# Side-chain swaps in a minibinder against a Rap1a immunity protein domain

The target is a Rap1a immunity protein domain-containing protein from Sphingomonadaceae.

Target sequence: MHIVRPGTFTMPACLALAIATASPAAAQPRYETVAQFYRMCVDEAAKKVNGRCEAYLAGAAETLSAFGNGGNASGICGRGVQSGELSRIFLTWAPNNRHAANLPRLAGATMALRQRFPCRPAT

Starting binder: NEEEDLKELMKLVARLAELLKKGKDIKEVAKKIKKIVEKNPEYFAAYMYDLFEYIEEGEEALEEGDEEASEETGEKVEELLKKIEKSQ

The predicted pose of the binder on its target:
Amino acid sequence: MHIVRPGTFTMPACLALAIATASPAAAQPRYETVAQFYRMCVDEAAKKVNGRCEAYLAGAAETLSAFGNGGNASGICGRGVQSGELSRIFLTWAPNNRHAANLPRLAGATMALRQRFPCRPAT
Amino acid sequence: NEEEDLKELMKLVARLAELLKKGKDIKEVAKKIKKIVEKNPEYFAAYMYDLFEYIEEGEEALEEGDEEASEETGEKVEELLKKIEKSQ
Repeated sequence: MHIVRPGTFTMPACLALAIATASPAAAQPRYETVAQFYRMCVDEAAKKVNGRCEAYLAGAAETLSAFGNGGNASGICGRGVQSGELSRIFLTWAPNNRHAANLPRLAGATMALRQRFPCRPAT
Repeated sequence: NEEEDLKELMKLVARLAELLKKGKDIKEVAKKIKKIVEKNPEYFAAYMYDLFEYIEEGEEALEEGDEEASEETGEKVEELLKKIEKSQ
């Protein structure tokens, strides 16, 4: 039996070949999502590595701190330089904010960090 | 400690599944589950996303009186419990 190479979702009656010959119309995310980033952070926590999760969140926190220290309430405040607890903040935030799962990871990181380090106490 | 919290979590997850299958209120057990896992999110991170999703699904099913959805959610919780037990 010959395997026929289709240009679309044509599937000949042979072994169950993966549908790999046509791109679905579904858009790929142009960015890593909160859900994808969460899964990576979970994997690093299980392996107890100091890795990409903490480094990404530290970069986001540094940027947001610069805005908050400059008087922009859209940043974060009250956080000292680099904390080893940023992955813990995000790991708690993401399961409680599943509505954000498809947002870009930076949006989720920003939300998590702003919730933890607001520039003004809630009144 | 984390080992005692894990044992208590497994008991609570088993009770969550039982309540969902019987269509009974899960509010108190859900509160206890969230309290335990949020004490040590690094330790429980692998399960928190699914647990919180199933709690929300279960609460919605019970509020709507959807017995079939509540039972299905209870089955998902049992599968998750098996994963937690195997991770030991």

All structures and binding outcomes here are computer predictions, not measurements.

## The stretch from target Arg88 to Arg98

The binder's Pro41, in its third helix, rests against target Arg88. What does swapping Pro41 to Phe do to affinity?

It sharply lowers predicted affinity, so the starting design remains the incumbent, the best so far. The variant cannot be placed reliably on the target. A large aromatic ring may not fit where compact proline sits.

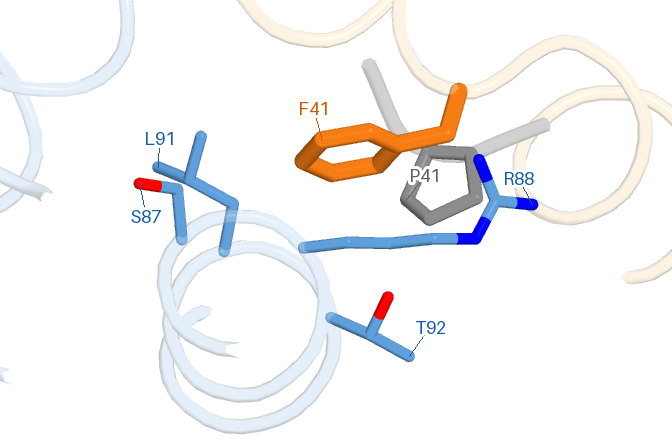
Pro41 to Phe near target Ser87, Arg88, Leu91 and Thr92, with the old side chain gray, the new one orange and target residues blue. These views use one predicted model apiece and draw its polar contacts as dashes; the text counts only contacts that most of the models share.

In the binder, Glu38 on the second helix touches target Thr92 and hydrogen-bonds to Asn96, while Glu53 on the third grazes target Arg98. Do Glu38 to Asp and Glu53 to Asp together make it less effective?

Yes, far less effective in the prediction, with no dependable binding position. Aspartate keeps the charge but shortens the reach, which could cost the bond to Asn96, though neither swap can be singled out.

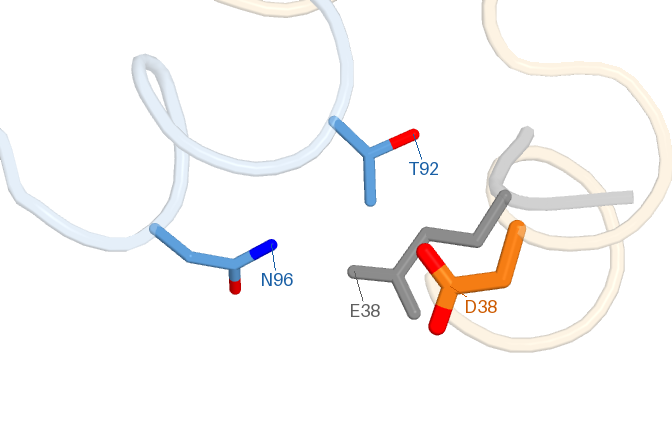
Glu38 to Asp, laid onto the earlier design's pose, beside target Thr92 and Asn96.

The binder's Phe52 lies against target Pro95 and Asn96 and makes a backbone hydrogen bond with Arg98. Would Phe52 to Asn hurt its grip?

No, predicted binding holds about steady, and the incumbent stays. Asparagine touches Pro95 and hydrogen-bonds to its backbone, while binder Glu42, Ala46 and Tyr49 pick up target Val49, Glu44 and Ala94, respectively. These gains may offset the lost ring.

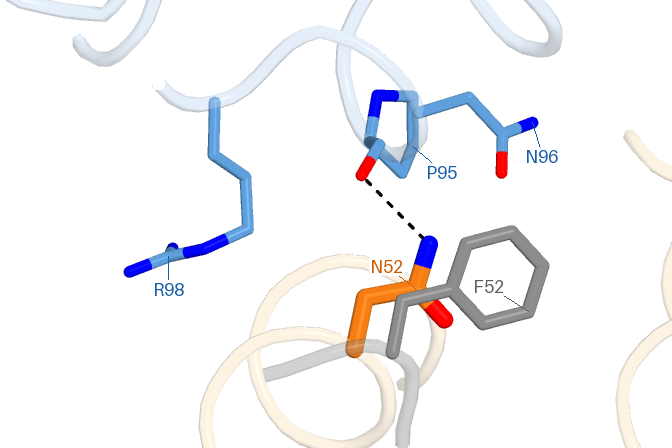
Phe52 to Asn beside target Pro95, Asn96 and Arg98.

The binder's Tyr49 nestles against target Tyr38, Pro95 and Arg98. Is Tyr49 to Leu a help, a hindrance or neither?

A predicted hindrance, and the complex becomes uncertain. Leucine is hydrophobic but probably lacks the broad, flat face needed to span these residues.

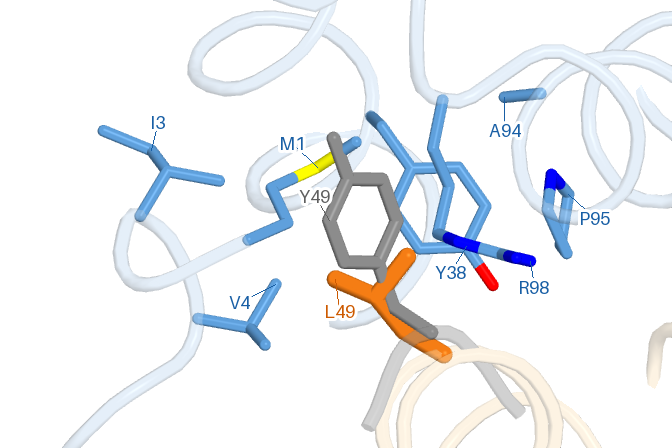
Tyr49 to Leu near target Tyr38, Ala94, Pro95 and Arg98.

## Around target Val42 and the arginines

The binder's Ala46 only brushes target Val42. How does Ala46 to Leu look for binding?

Very poor: modelled binding deteriorates greatly, and no reliable arrangement emerges. A faint contact need not mean spare room, and the branched side chain may hold the helix off the target.

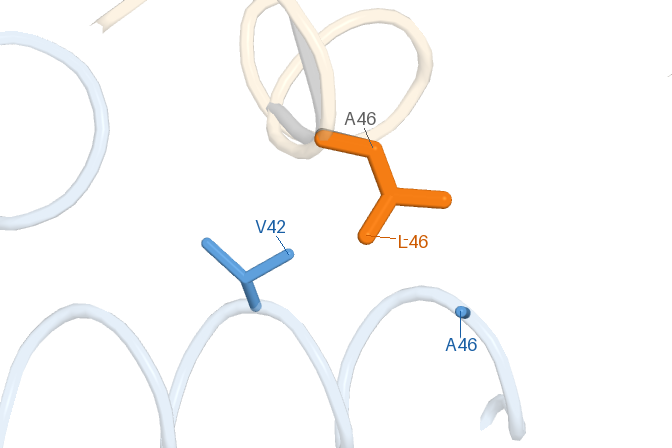
Ala46 to Leu, laid onto the earlier design's pose, beside target Val42 and Ala46.

The binder's Glu42 and Glu56 lie against target Arg88 and Arg98, respectively, each forming a salt bridge. Do Glu42 to Met and Glu56 to Lys together damage the interface?

Yes, binding is predicted to suffer badly, leaving the binder's placement unresolved. Neither replacement offers an arginine a negative charge, a plausible cause, but this trial cannot divide the blame.

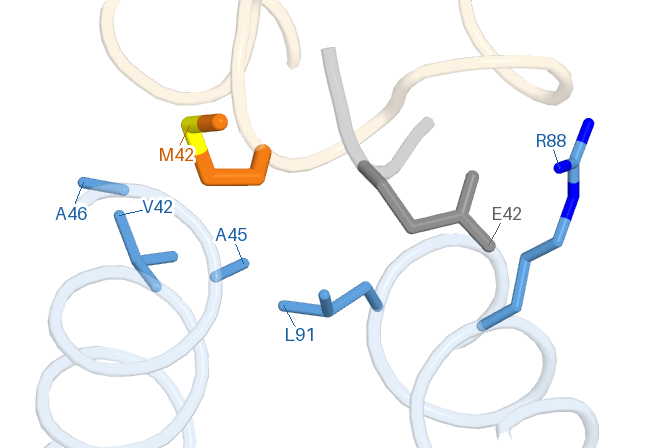
Glu42 to Met near target Val42, Arg88 and Leu91.

What does Glu56 to Arg alone do to affinity, replacing the binder's salt-bridge partner for target Arg98?

It lowers computed affinity, and the model finds no convincing complex. The likely reason is that an attractive pair of opposite charges becomes a pair of positive ones.

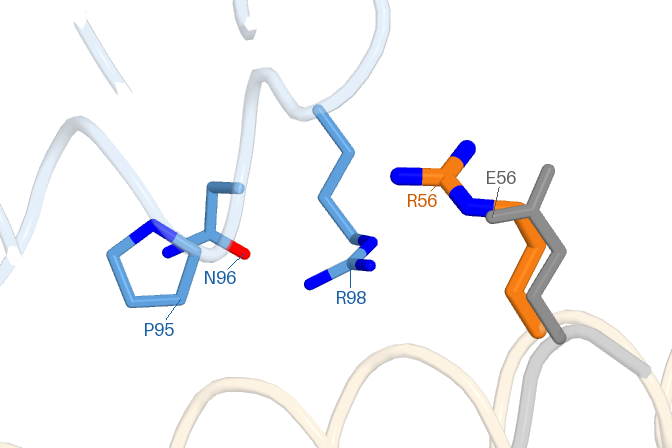
Glu56 to Arg beside target Pro95, Asn96 and Arg98.

The binder's Met48 and Phe52 both touch target Pro95, and Phe52 also meets Asn96 and Arg98. Do Met48 to Arg and Phe52 to His together make the binder less effective?

Yes, it is predicted to be much less effective, with no trustworthy fit. Asparagine was tolerated at position 52, so suspicion leans toward the long, charged arginine beside nonpolar Pro95, although neither swap is tested alone.

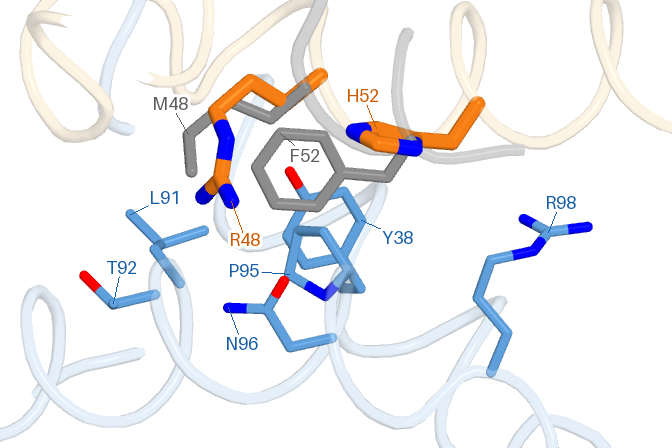
Met48 to Arg and Phe52 to His among target Tyr38, Leu91, Thr92, Pro95, Asn96 and Arg98.

Would Glu56 to Ala, a small, neutral replacement for the binder's partner to target Arg98, hurt its grip?

Yes, it is expected to weaken binding greatly, and the docking is unreliable. Alanine brings no repulsion, so losing the salt bridge seems damaging in itself. The contacts do not explain why it fares worse than arginine.

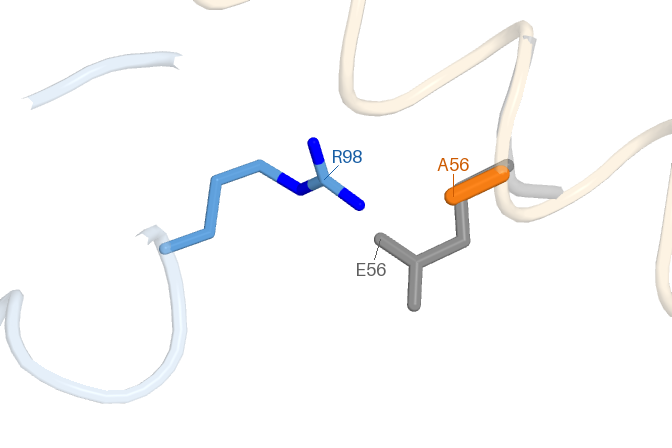
Glu56 to Ala beside target Arg98.

The binder's Lys39, on the second helix, skims target Arg88, as Glu53 does Arg98. Are Lys39 to Val and Glu53 to Ile together a help, a hindrance or neither?

A major hindrance in the model, which cannot settle on a complex. Both replacements branch close to the backbone and suit helices less well, and an acid near Arg98 is lost. The light original contacts do not reveal which change matters.

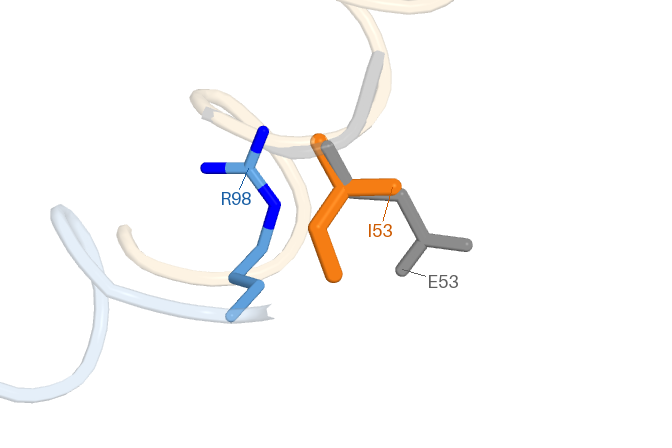
Glu53 to Ile, laid onto the earlier design's pose, beside target Arg98.

The binder's Ala45 tucks against target Val42 and Leu91 and makes a backbone hydrogen bond with Tyr38. How does Ala45 to Trp look for binding?

Very poor, with predicted binding falling steeply and no credible placement. The helix approaches the target closely here, probably leaving no room for tryptophan's double ring.

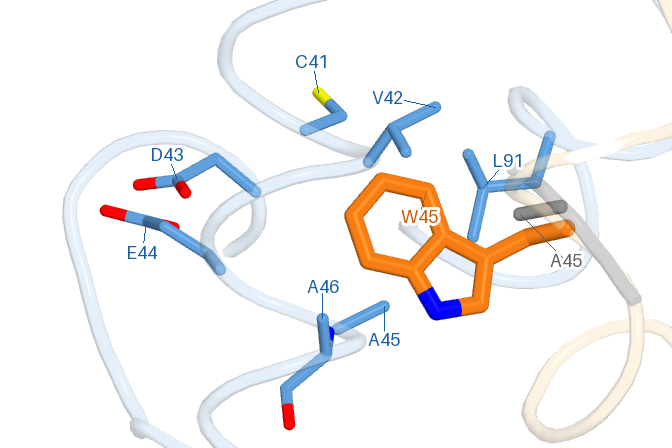
Ala45 to Trp, laid onto the earlier design's pose, near target Val42, Ala45, Ala46 and Leu91.

Does Ala46 to Tyr, where the binder just grazes target Val42, damage the interface?

Yes, modelled binding suffers, and the binder's position is again uncertain. Both enlargements here lose ground, suggesting crowding, though size alone cannot explain why tyrosine costs less than leucine.

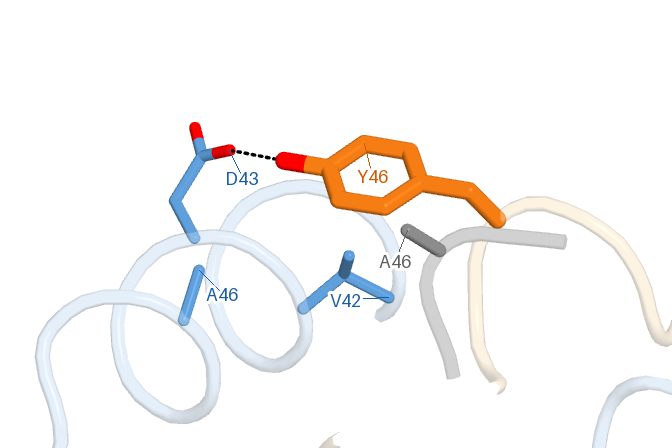
Ala46 to Tyr beside target Val42, Asp43 and Ala46.

## Around target Pro95 and its flanks

The binder's Met48 leans on target Pro95. What does Met48 to Ala do to affinity?

It raises predicted affinity, and this variant becomes the incumbent. Alanine still touches Pro95. Binder Glu42 gains target Val49 and binder Tyr49 gains target Ala94, while binder Glu38 slips off target Thr92. Trimming a long, flexible side chain may let the helix seat better.

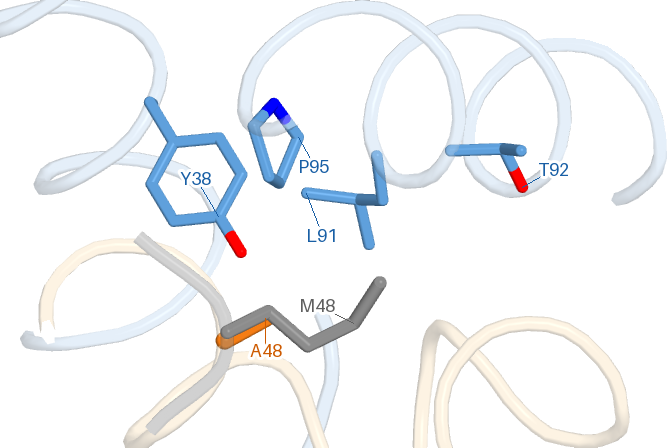
Met48 to Ala among target Tyr38, Leu91, Thr92 and Pro95.

In the incumbent, Ala30 on the second helix has no lasting target contact, and Phe52 covers target Pro95 and Asn96. Do Ala30 to Lys and Phe52 to Tyr together make the binder less effective?

No, it is predicted to be more effective, and both swaps join Ala48 in the incumbent. Tyr52 keeps the ring contacts and makes the backbone hydrogen bond with Arg98 seen in the starting design. Binder Lys34 now hydrogen-bonds to target Asn96, and binder Glu38 regains target Thr92. Lys30 makes no steady contact but could act indirectly, so the credit belongs to the pair.

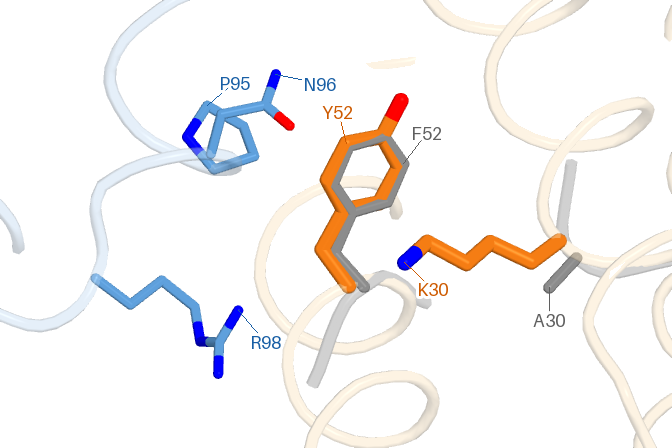
Phe52 to Tyr, paired with Ala30 to Lys, with target Pro95, Asn96 and Arg98.

The incumbent's Glu53 rests on target Arg98, while Lys83 on its fourth helix has no steady target contact. Would Glu53 to Asp with Lys83 to Leu hurt its grip?

Yes, computed binding weakens greatly. Yet Asp53 keeps the contact and adds a salt bridge with Arg98, and Leu83 stays clear of the interface. The contacts do not explain the loss, and a new salt bridge evidently guarantees no gain.

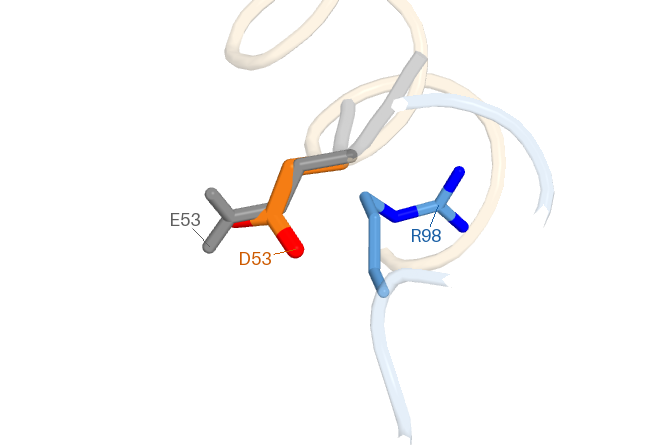
Glu53 to Asp beside target Arg98.

The incumbent's Tyr52 covers target Pro95 and Asn96 and has a backbone hydrogen bond with Arg98. Is Tyr52 to Gln a help, a hindrance or neither?

A hindrance, by prediction. Glutamine touches Pro95 and Arg98 but gives up Asn96 and the hydrogen bond. Unlike asparagine earlier, it makes no compensating bond to Pro95's backbone, which may explain the loss.

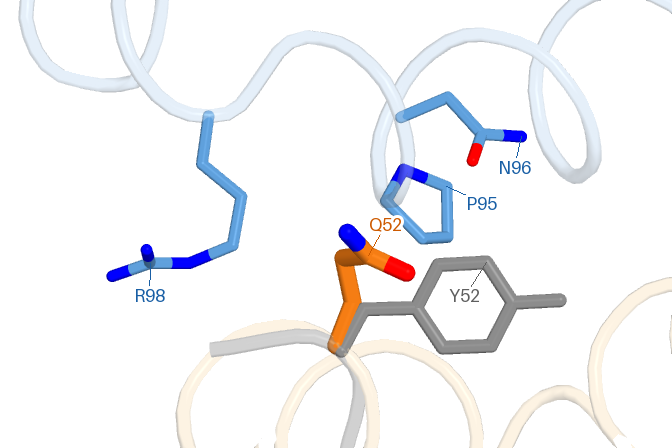
Tyr52 to Gln beside target Pro95, Asn96 and Arg98.

The incumbent's Tyr49 touches target Ala35, Tyr38, Ala94, Pro95 and Arg98. How does Tyr49 to Trp look for binding?

Promising: predicted binding improves, and the swap joins the incumbent. Tryptophan lets go of Pro95, keeps the others and reaches target Ala101. Its wider ring probably fills this largely nonpolar patch better, consistent with leucine's poor showing.

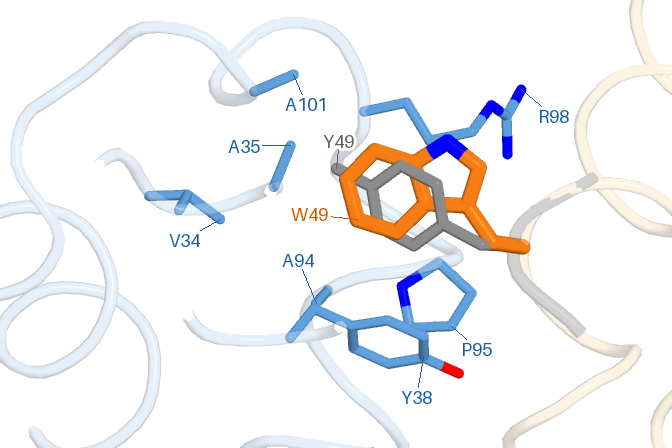
Tyr49 to Trp among target Ala35, Tyr38, Ala94, Pro95, Arg98 and Ala101.

The incumbent's Lys39 makes a backbone hydrogen bond with target Arg88. Does Lys39 to Ile damage the interface?

No, predicted binding roughly holds, and the incumbent stays. The bond survives, as suits one that does not need the lysine side chain. Binder Glu42 trades target Val49 for Leu91, and binder Glu38 loses target Thr92 and Asn96, at little apparent net cost.

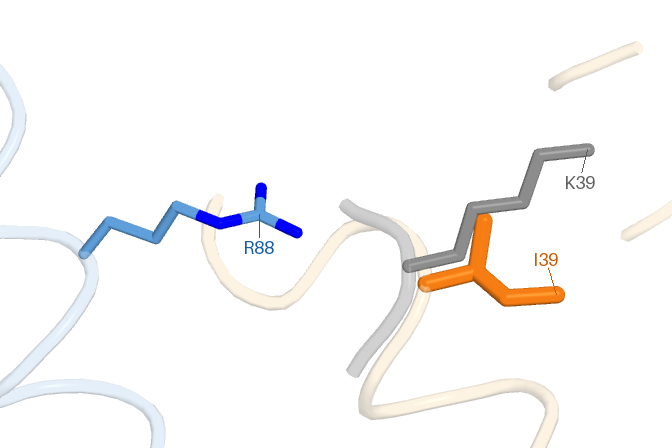
Lys39 to Ile beside target Arg88.

## The whole interface

The best design overall carries Ala30 to Lys, Met48 to Ala, Tyr49 to Trp and Phe52 to Tyr. It is predicted to bind far better than the starting design, through a confidently modelled interface.

Final binder: NEEEDLKELMKLVARLAELLKKGKDIKEVKKKIKKIVEKNPEYFAAYAWDLYEYIEEGEEALEEGDEEASEETGEKVEELLKKIEKSQ

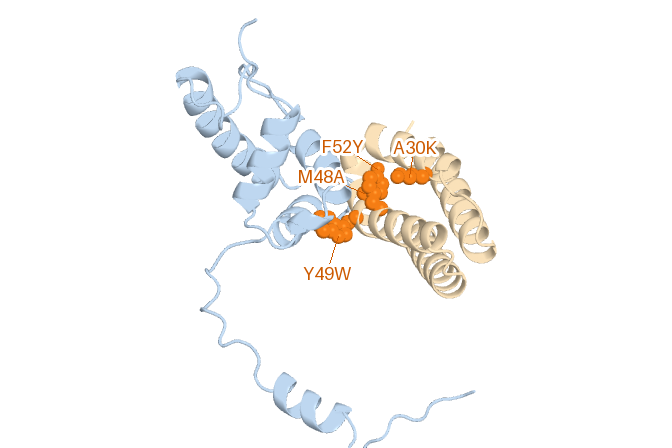
The final complex, with the target pale blue, the binder pale orange and side chains that differ from the start as orange spheres.

What does this target want from a binder?

The predictions favor an interface carried by the binder's third helix, with a broad aromatic at position 49, best as tryptophan, reaching target Tyr38, Ala94 and Ala101. Around it they favor compact residues: Pro41 against target Arg88 and Leu91, Ala45 and Ala46 by target Val42, and Ala48 against target Pro95. Position 52 does well with tyrosine over target Pro95 and Asn96, although asparagine matched phenylalanine in the starting design.

They also favor glutamates facing the target's arginines, most clearly binder Glu56 opposite Arg98. The case for binder Glu42, Glu38 and Glu53 is less certain, since each changed only alongside another swap. On the binder's second helix, Lys34 and Glu38 hydrogen-bond to target Asn96, and position 39 accepts lysine or isoleucine.

The predictions argue against bulk at binder positions 41, 45 and 46, leucine at 49, glutamine at 52, and loss of the negative charge at 56.